# A Nanobody on a Bacterial Thioesterase Domain: Reading an Interface Through Its Substitutions

## The starting design and how it sits

The target was a thioesterase domain-containing protein from Alphaproteobacteria; enzymes of this family typically cleave thioester bonds. The binder was a nanobody of 118 residues, numbered here straight along its chain. Everything below, structures and outcomes alike, came from a model's predictions and not from an experiment.

Target sequence: MSNSLPPFDPSEAAKFFFKHGHSGWLGLRYSAHADNWVELELPWREDLLGEPERAVLASGPIVSLMDMASGMSIWQAKGTFTPIATLDLRVDYQRPARERSAVWGRVECYRTTRSAAFVRGIAHDGDLDDPVAHVAGVFMTIDRDPRQGKVPAGQDAEGSQPGTGDA

Starting binder sequence: QVQLVESGGGLVRPGGSLRLSCAASGSTSSIKAMGWYRQAPGKQRELVARIFKSGSTDYADSVKGRFTISRDNAKNAVYLQMNSLKPEDTAVYYCNAHTDDEPPDLYWGQGTQVTVSS

This is the structural model for those sequences.
Amino acid sequence: MSNSLPPFDPSEAAKFFFKHGHSGWLGLRYSAHADNWVELELPWREDLLGEPERAVLASGPIVSLMDMASGMSIWQAKGTFTPIATLDLRVDYQRPARERSAVWGRVECYRTTRSAAFVRGIAHDGDLDDPVAHVAGVFMTIDRDPRQGKVPAGQDAEGSQPGTGDA
Amino acid sequence: QVQLVESGGGLVRPGGSLRLSCAASGSTSSIKAMGWYRQAPGKQRELVARIFKSGSTDYADSVKGRFTISRDNAKNAVYLQMNSLKPEDTAVYYCNAHTDDEPPDLYWGQGTQVTVSS
């Protein structure tokens, strides 16, 4: 009998997180992941446009995409779900996405400390060498002591979902 | 509706090579990316390699320099050349396609076993 915990799985987590709330309303979907990064998709949708005549997704939904992908990249890097809160997220737009195109957010957690995680990534529309945006961010993390099982007050995981802001 | 059929798996010794093939059929004009995922027992399914319609490719760090993805647009097929195989590459390999349909969908093959063992 194995007593090992199953590893965090972004594709399974996405099924759970994207049924409800802001990320569910946006229509975010799992796309891909590897050991240290996660990619989510923001599908094109007429009610998410920034410039109606160009049929291009607005920057706001893309920020939300990148925030959620950042949170999931941290859970991927840690191997487990843990409460997190956005401290800083910078999105440097390089160009608009293509007309009527989805946008993917691909984010790597490249460093963790006891209380923080650092991410970088891109938003792209299928050309990884010509991204729509570059992203960098810092998140506050809470390492759960296996013997304790407590979370800090005011940083409830249910209220601090990435893409909906800090707790 | 996209159907994906994988082939090319098998048993190979460490250091050996295999070539996986995946053919897509059905509504293939909307495919914007195709690639390969793998899942070993007790592990999560992870991306191995992917090629976008633009020709852009990406690879998991663990396979860079050893695996090469390529495509044949006329056949709607992708290939994964796997060189310098290691025991850690043992897994079921799944072909995957991502489409621009409304709504966008992910399609999966049934998987092909790759075993790297002495």
């Amino acid at each position: 009998m194995s007593n090992s915990l199953p590893p965090f799985d972004p594709s399974e987590a996405a099924k759970f997180f994207f049924k409800h709330g802001h990320s569910g309303w946006l229509g975010l979907r799992y796309s891909a992941h590897a050991d240290n990064w996660v990619e989510l998709e923001l599908p094109w949708r007429e009610d998410l446009l920034g410039e109606p005549e160009r049929a291009v997704l607005a920057s706001g939904p893309i920020v939300s995409l990148m925030d959620m992908a950042s949170g999931m990249s941290i859970w991927q890097a840690k191997g487990t779900f843990t409460p997190i809160a956005t401290l800083d997220l910078r999105v440097d737009y390089q160009r608009p996405a293509r007309e009527r195109s989805a946008v993917w957010g691909r984010v790597e957690c490249y460093r963790t400390t006891r209380s923080a995680a650092f991410v970088r990534g891109i938003a792209h529309d299928g050309d990884l060498d010509d991204p729509v945006a570059h992203v960098a961010g810092v998140f506050m993390t809470i390492d759960r002591d296996p013997r304790q099982g407590k979370v800090p007050a005011g940083q409830d995981a249910e209220g601090s979902q990435p893409g909906t802001g800090d707790a | 509706q996209v159907q994906l059929v994988e082939s090319g798996g098998g048993l190979v010794r460490p250091g050996g090579s295999l070539r996986l093939s995946c053919a897509a059929s059905g509504s293939t004009s909307s495919i914007k990316a195709m690639g390969w995922y793998r899942q070993a027992p007790g592990k999560q399914r992870e991306l191995v390699a992917r090629i976008f319609k633009s020709g852009s490719t990406d690879y998991a760090d663990s396979v860079k320099g050893r695996f090469t993805i390529s495509r044949d647009n006329a056949k709607n097929a992708v290939y994964l050349q796997m060189n310098s195989l290691k025991p850690e590459d043992t897994a079921v390999y799944y072909c995957n396609a991502h489409t621009d349909d409304e709504p966008p969908d992910l399609y999966w093959g049934q998987g092909t076993q790759v075993t790297v063992s002495s």

In the modelled complex, the binder's framework lay along one target strand. Y37 used its side chain to hydrogen-bond the backbone of S31, Q44 did the same with F8, and L47 paired backbone to backbone with H33 while packing on A32 and W37.

CDR2 covered the neighbouring surface. R50 formed a salt bridge with the target's E39, F52 packed on W104, H124, G126 and L128, and D58 formed a salt bridge with R106. The side chains of S54 and S56 hydrogen-bonded the backbones of G126 and L128. From CDR1, K32 paired with E41. From CDR3, H98 and P104 also met E41, while L106 packed on Y30.

Each round below changed the best design so far, called the reference.

## CDR1 and the middle of CDR2

Round 1 combined K32N, F52W and K53R, written from here on as K32→N, F52→W and K53→R. K32 had its salt bridge with E41 and packed on W104, F52 sat on its aromatic patch, and K53 had no steady contact. The predicted affinity moved up, and this variant became the reference. W52 still packed on W104, H124 and G126, while N32 kept only slight contacts and R53 came near the like-charged R98. Tryptophan's larger aromatic surface may have helped, but the three substitutions were not separated.

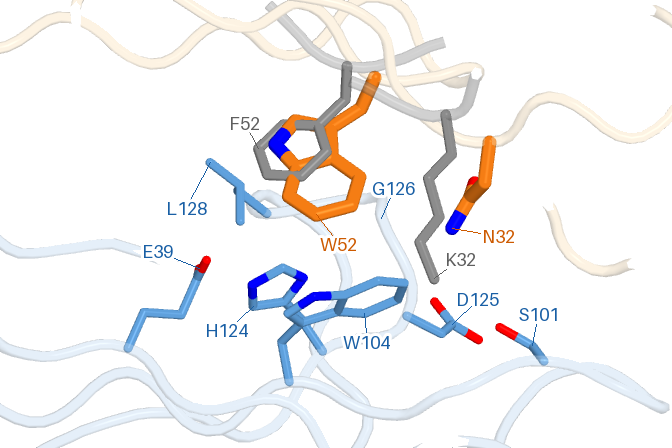
Close-up of F52→W and K32→N, with the old side chains gray, the new ones orange and the target's residues blue, including E39, W104, H124 and G126. In every panel, a dashed line is a polar contact in that particular model; the discussion ignores those that don't recur across predictions.

## Along CDR2 and into CDR3

Round 2 combined W52→N, S56→M and D58→F. W52 packed on W104, H124 and G126; S56 hydrogen-bonded the backbone of L128 and packed on it; D58 held R106 while lying near the like-charged E39. The variant was predicted to engage the target far less strongly than the reference, which stayed in place. The model settled on no reliable placement, so no new contacts can be read. One plausible factor is that phenylalanine has no charge to offer R106.

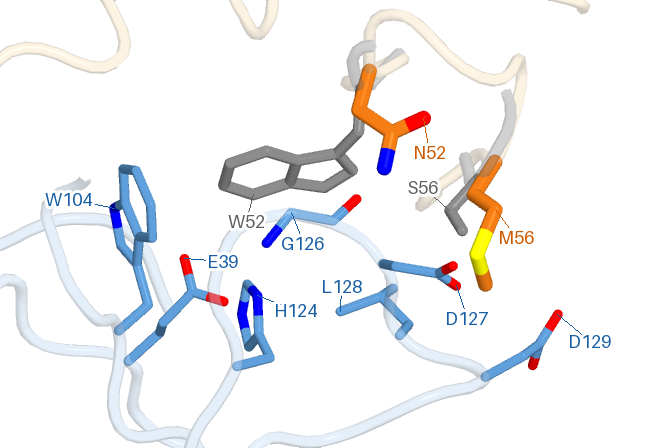
Close-up of W52→N and S56→M, the variant laid onto the earlier design's pose, with target residues including W104, H124, G126 and L128.

Round 3 combined D58→Y, E102→F and L106→D. D58 was paired with R106, E102 packed on the target's W44 and formed a salt bridge with R100, and L106 only grazed R29. In the model's view the change seemed to hurt, and badly; the reference was kept. Again the binding pose was too uncertain to interpret. Two acidic residues with salt bridges had been replaced by uncharged ones, which may have cost attraction to R106 and R100.

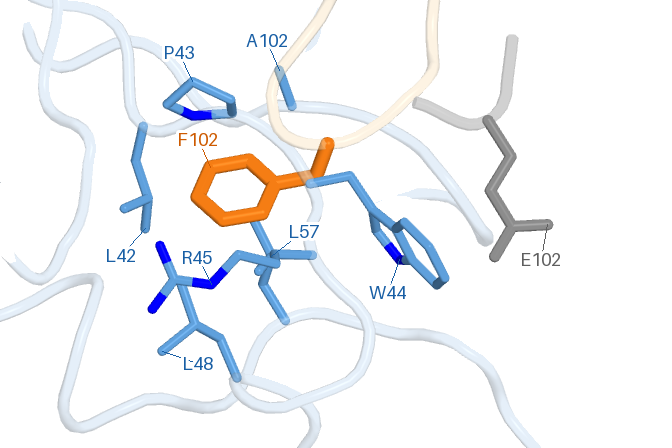
Close-up of E102→F, the variant laid onto the earlier design's pose, with target residues including P43, W44 and R45.

Round 4 combined S56→Q, D58→S and L106→Y. The old residues had the same roles as before: S56 at L128, D58 at R106 and L106 lightly at R29. With the binder altered this way, its predicted grip was greatly loosened, and the reference did not change. No trustworthy arrangement emerged. Serine at 58 is polar but uncharged, so the lost charge is again a possible cause, though not an isolated one.

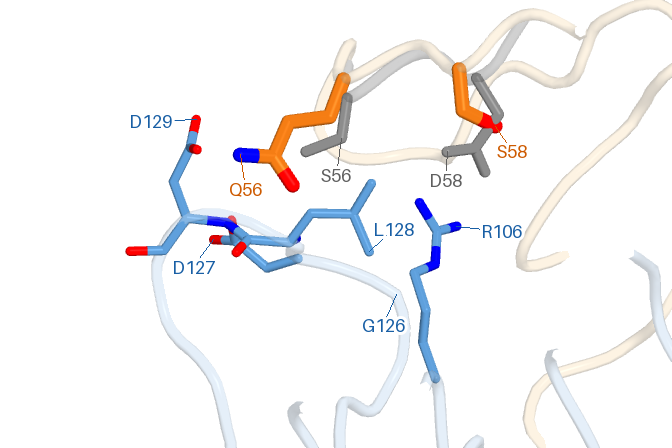
Close-up of S56→Q and D58→S, the variant laid onto the earlier design's pose, with target residues including R106, G126 and L128.

## The tip of CDR2 and the edge of CDR3

Round 5 made one substitution, S54→L. S54 had hydrogen-bonded the backbone of G126 and packed on D127. Against this target, the change was predicted to make for a better binder, and it became the new reference. L54 now packed on R98, and R53 no longer sat close to that arginine. The likely gain was nonpolar contact with the carbon-rich part of R98's side chain, enough to outweigh a lost hydrogen bond.

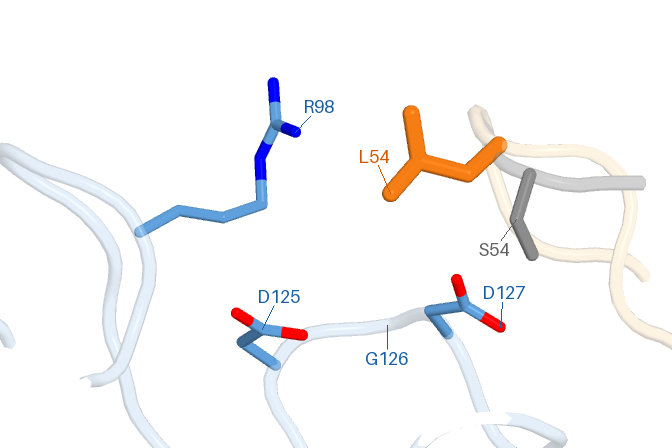
Close-up of S54→L, with target residues R98, D125, G126 and D127.

Round 6 also made one substitution, P104→E. In the reference, P104 packed on R29. The predicted affinity stayed about flat, so the reference was retained. E104 made no steady contact with the target, despite the positive charge of R29 nearby. The proline's contact therefore probably contributed little.

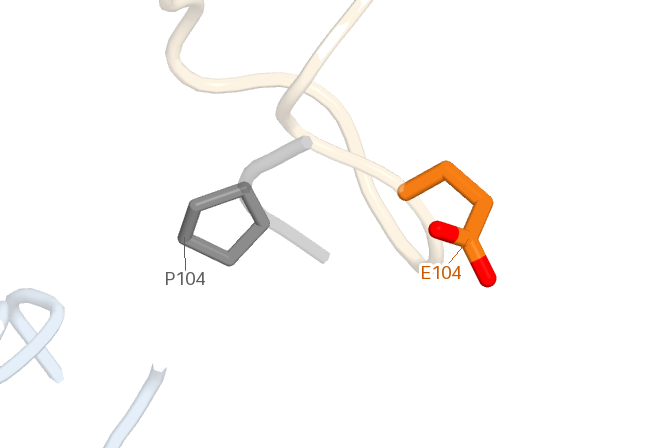
Close-up of P104→E, the old binder laid onto the new pose, with no target residue close enough to be drawn.

## CDR2 and CDR3 changed together

Round 7 combined L54→P, D58→Y and P103→L. L54 packed on R98, D58 held R106 and packed on L128, and P103 had no steady contact. The variant was predicted to engage the target far less strongly than the reference did, and it was set aside. The model could not place it with confidence. Tyrosine, like the other uncharged residues tried at 58, cannot form a salt bridge with R106, which may be part of the reason.

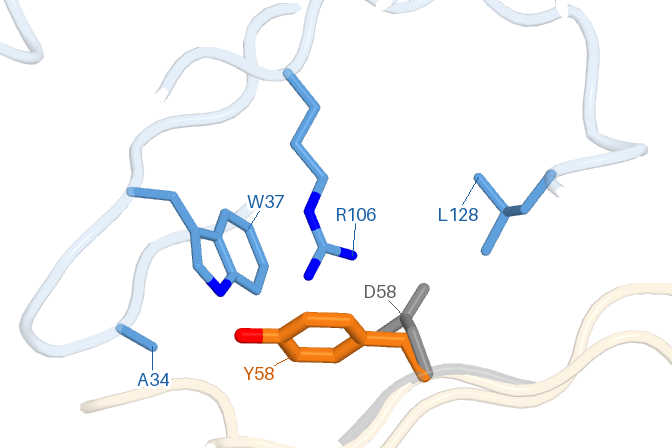
Close-up of D58→Y, the variant laid onto the earlier design's pose, with target residues A34, W37, R106 and L128.

Round 8 combined L54→F, S56→R and L106→M. L54 packed on R98, S56 was bonded to the backbone of L128, and L106 packed on Y30. By prediction these changes seemed to hurt severely, and the reference stood. The new side chains had no dependable position. Phenylalanine and arginine are both bulkier than the residues they replaced, so crowding is possible.

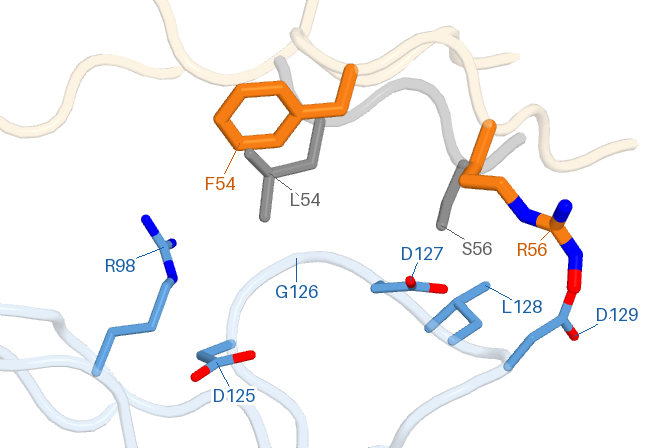
Close-up of S56→R and L54→F, with target residues including R98, G126, D127 and L128.

Round 9 tested D58→S alone. D58 held R106 by a salt bridge and packed on L128. The predicted grip was greatly loosened by this one substitution, and the reference remained. No confident pose was left to examine. Because nothing else had changed, the fall can be assigned to position 58, and the missing negative charge opposite R106 is the likeliest explanation.

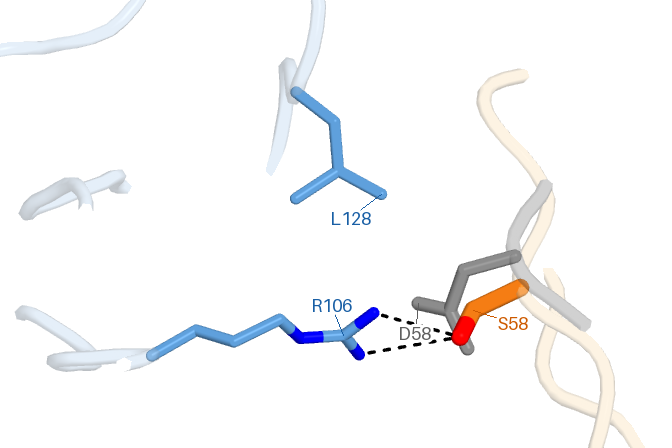
Close-up of D58→S, with target residues R106 and L128.

Round 10 combined L54→I, P104→Y and L106→F. The three old residues packed on R98, R29 and Y30 respectively. The trio was predicted to make for a worse binder, though not drastically so, and the reference was kept. I54 packed on G126 and D127, Y104 packed on P43 and hydrogen-bonded R29 through its backbone, and F106 packed on S31. These contacts look reasonable and do not explain the decline.

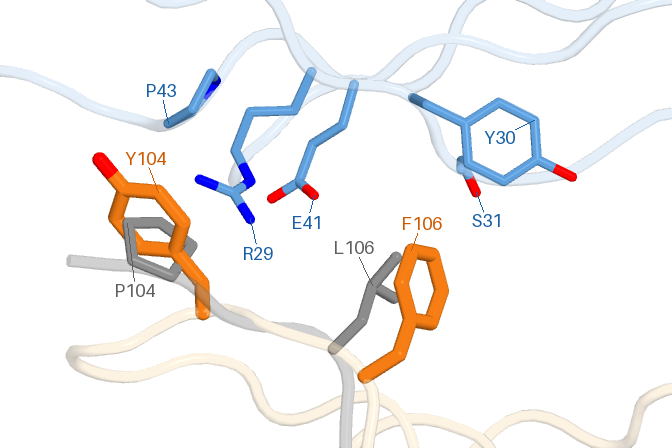
Close-up of P104→Y and L106→F, with target residues R29, Y30, S31, E41 and P43.

## The centre of CDR2 and its neighbours

Round 11 tested R50→I alone. R50 hydrogen-bonded S31 and formed a salt bridge with E39, although the like-charged R106 was close. The predicted affinity dropped steeply, and the reference held. The model offered no reliable pose. Isoleucine can neither pair with E39's charge nor hydrogen-bond through its side chain, which probably accounts for much of the loss.

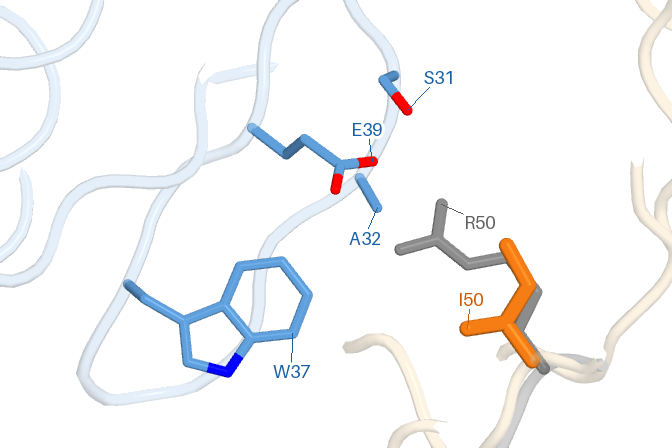
Close-up of R50→I, the variant laid onto the earlier design's pose, with target residues S31, A32, W37 and E39.

Round 12 combined W52→Y, P103→L and L106→V. W52 packed on W104, H124 and G126, P103 had no steady contact, and L106 packed on Y30. The variant was predicted to engage the target much less strongly than the reference, which was left unchanged. Y52 kept all three packing partners and added a hydrogen bond to E39; L103 touched nothing steadily, and V106 only brushed Y30. Framework contacts from Y37, Q44 and L47 to A32 and H33 were lost. Valine's smaller size may have weakened the packing at Y30, but the contacts do not show what moved the framework.

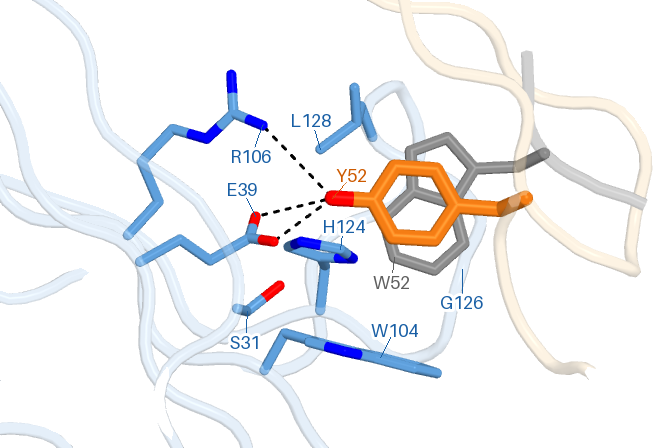
Close-up of W52→Y, with target residues including E39, W104, H124 and G126.

Round 13 combined W52→F, L54→S and S56→R. W52 covered its aromatic patch, L54 packed on R98, and S56 bonded to the backbone of L128. The change seemed, on the model's reading, to hurt a great deal, and the reference was unaffected. Yet F52 packed on W104, H124, G126 and L128, R56 formed a salt bridge with D127, and N32 gained a hydrogen bond to E41. S54 made only slight contact, while Q44 and L47 lost contacts with D9 and H33. The new salt bridge evidently did not compensate in the prediction, perhaps because the framework fitted less well.

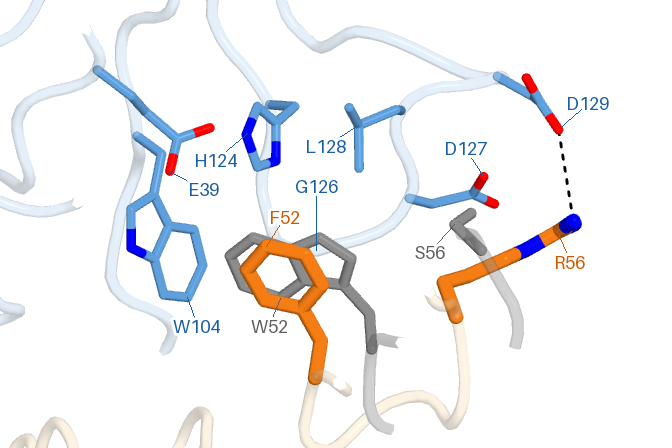
Close-up of W52→F and S56→R, with target residues including W104, H124, G126 and D127.

Round 14 combined W52→R, L54→I and H98→Y. W52 packed on W104, H124 and G126, L54 on R98, and H98 on S31. With these three alterations the predicted grip was much looser, and the reference carried on. No clear pose resulted. Arginine lacks tryptophan's aromatic surface, a plausible but unisolated cause.

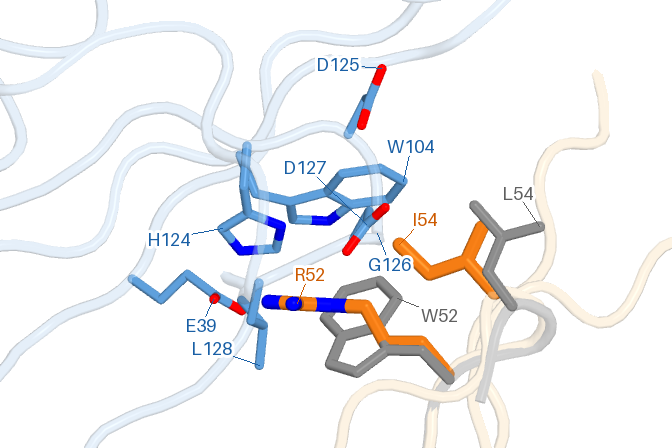
Close-up of W52→R and L54→I, the variant laid onto the earlier design's pose, with target residues including E39, W104, H124 and G126.

Round 15 combined R50→L, L54→F and P103→L. R50 was bound to S31 and E39, L54 packed on R98, and P103 had no steady contact. Against the target this was predicted to make for a far worse binder, so the reference was not replaced. The pose could not be resolved. Leucine, like isoleucine before it, has no charge to pair with E39.

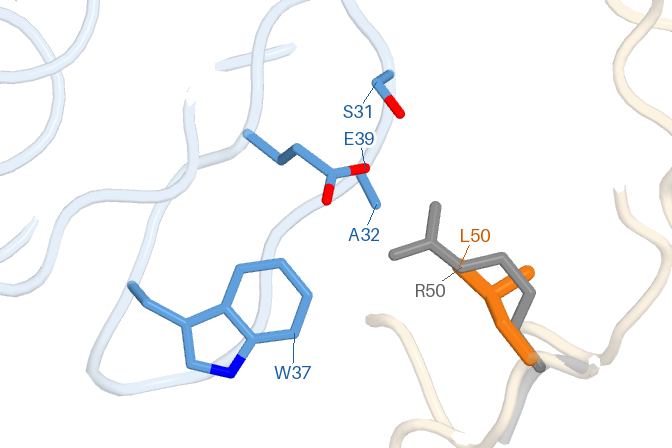
Close-up of R50→L, the variant laid onto the earlier design's pose, with target residues S31, A32, W37 and E39.

## The final design

The best design was the one from round 5, carrying K32→N, F52→W, K53→R and S54→L. It was predicted to be far better than the start, with moderate confidence in its interface.

Final binder sequence: QVQLVESGGGLVRPGGSLRLSCAASGSTSSINAMGWYRQAPGKQRELVARIWRLGSTDYADSVKGRFTISRDNAKNAVYLQMNSLKPEDTAVYYCNAHTDDEPPDLYWGQGTQVTVSS

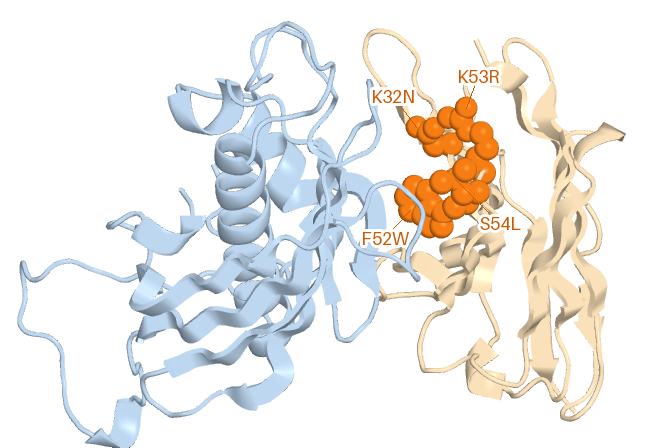
The whole final complex, with the target pale blue, the binder pale orange and the side chains that differ from the start shown as orange spheres.

## What this target wants from a binder

The predictions favor a CDR2 that matches the target's charges. Position 58 needs a negative side chain facing R106: serine alone brought a large predicted loss, and every variant with phenylalanine, tyrosine or serine there fared far worse. Position 50 needs arginine, facing E39 and S31; isoleucine failed alone and leucine failed in company.

Position 52 appears to suit a broad aromatic residue against W104 and H124. Tryptophan was present in the best design, but no round tested it alone. At 54, leucine against R98 was favored over serine in a direct test; isoleucine, proline and phenylalanine appeared only in losing combinations. Serine at 56 is the safer choice, since methionine, glutamine and arginine all came with large losses, though never alone.

In CDR3, position 104 looks tolerant, because glutamate changed little. Leucine at 106 is worth keeping with less certainty, as every replacement came with other changes. The framework contacts with S31, A32 and H33 were never altered directly, but some disappeared in two poor variants, so they deserve protection.

What to avoid, above all, is removing the charges at 50 or 58. A new contact, even a salt bridge, is also no guarantee of a better prediction if the rest of the interface slips.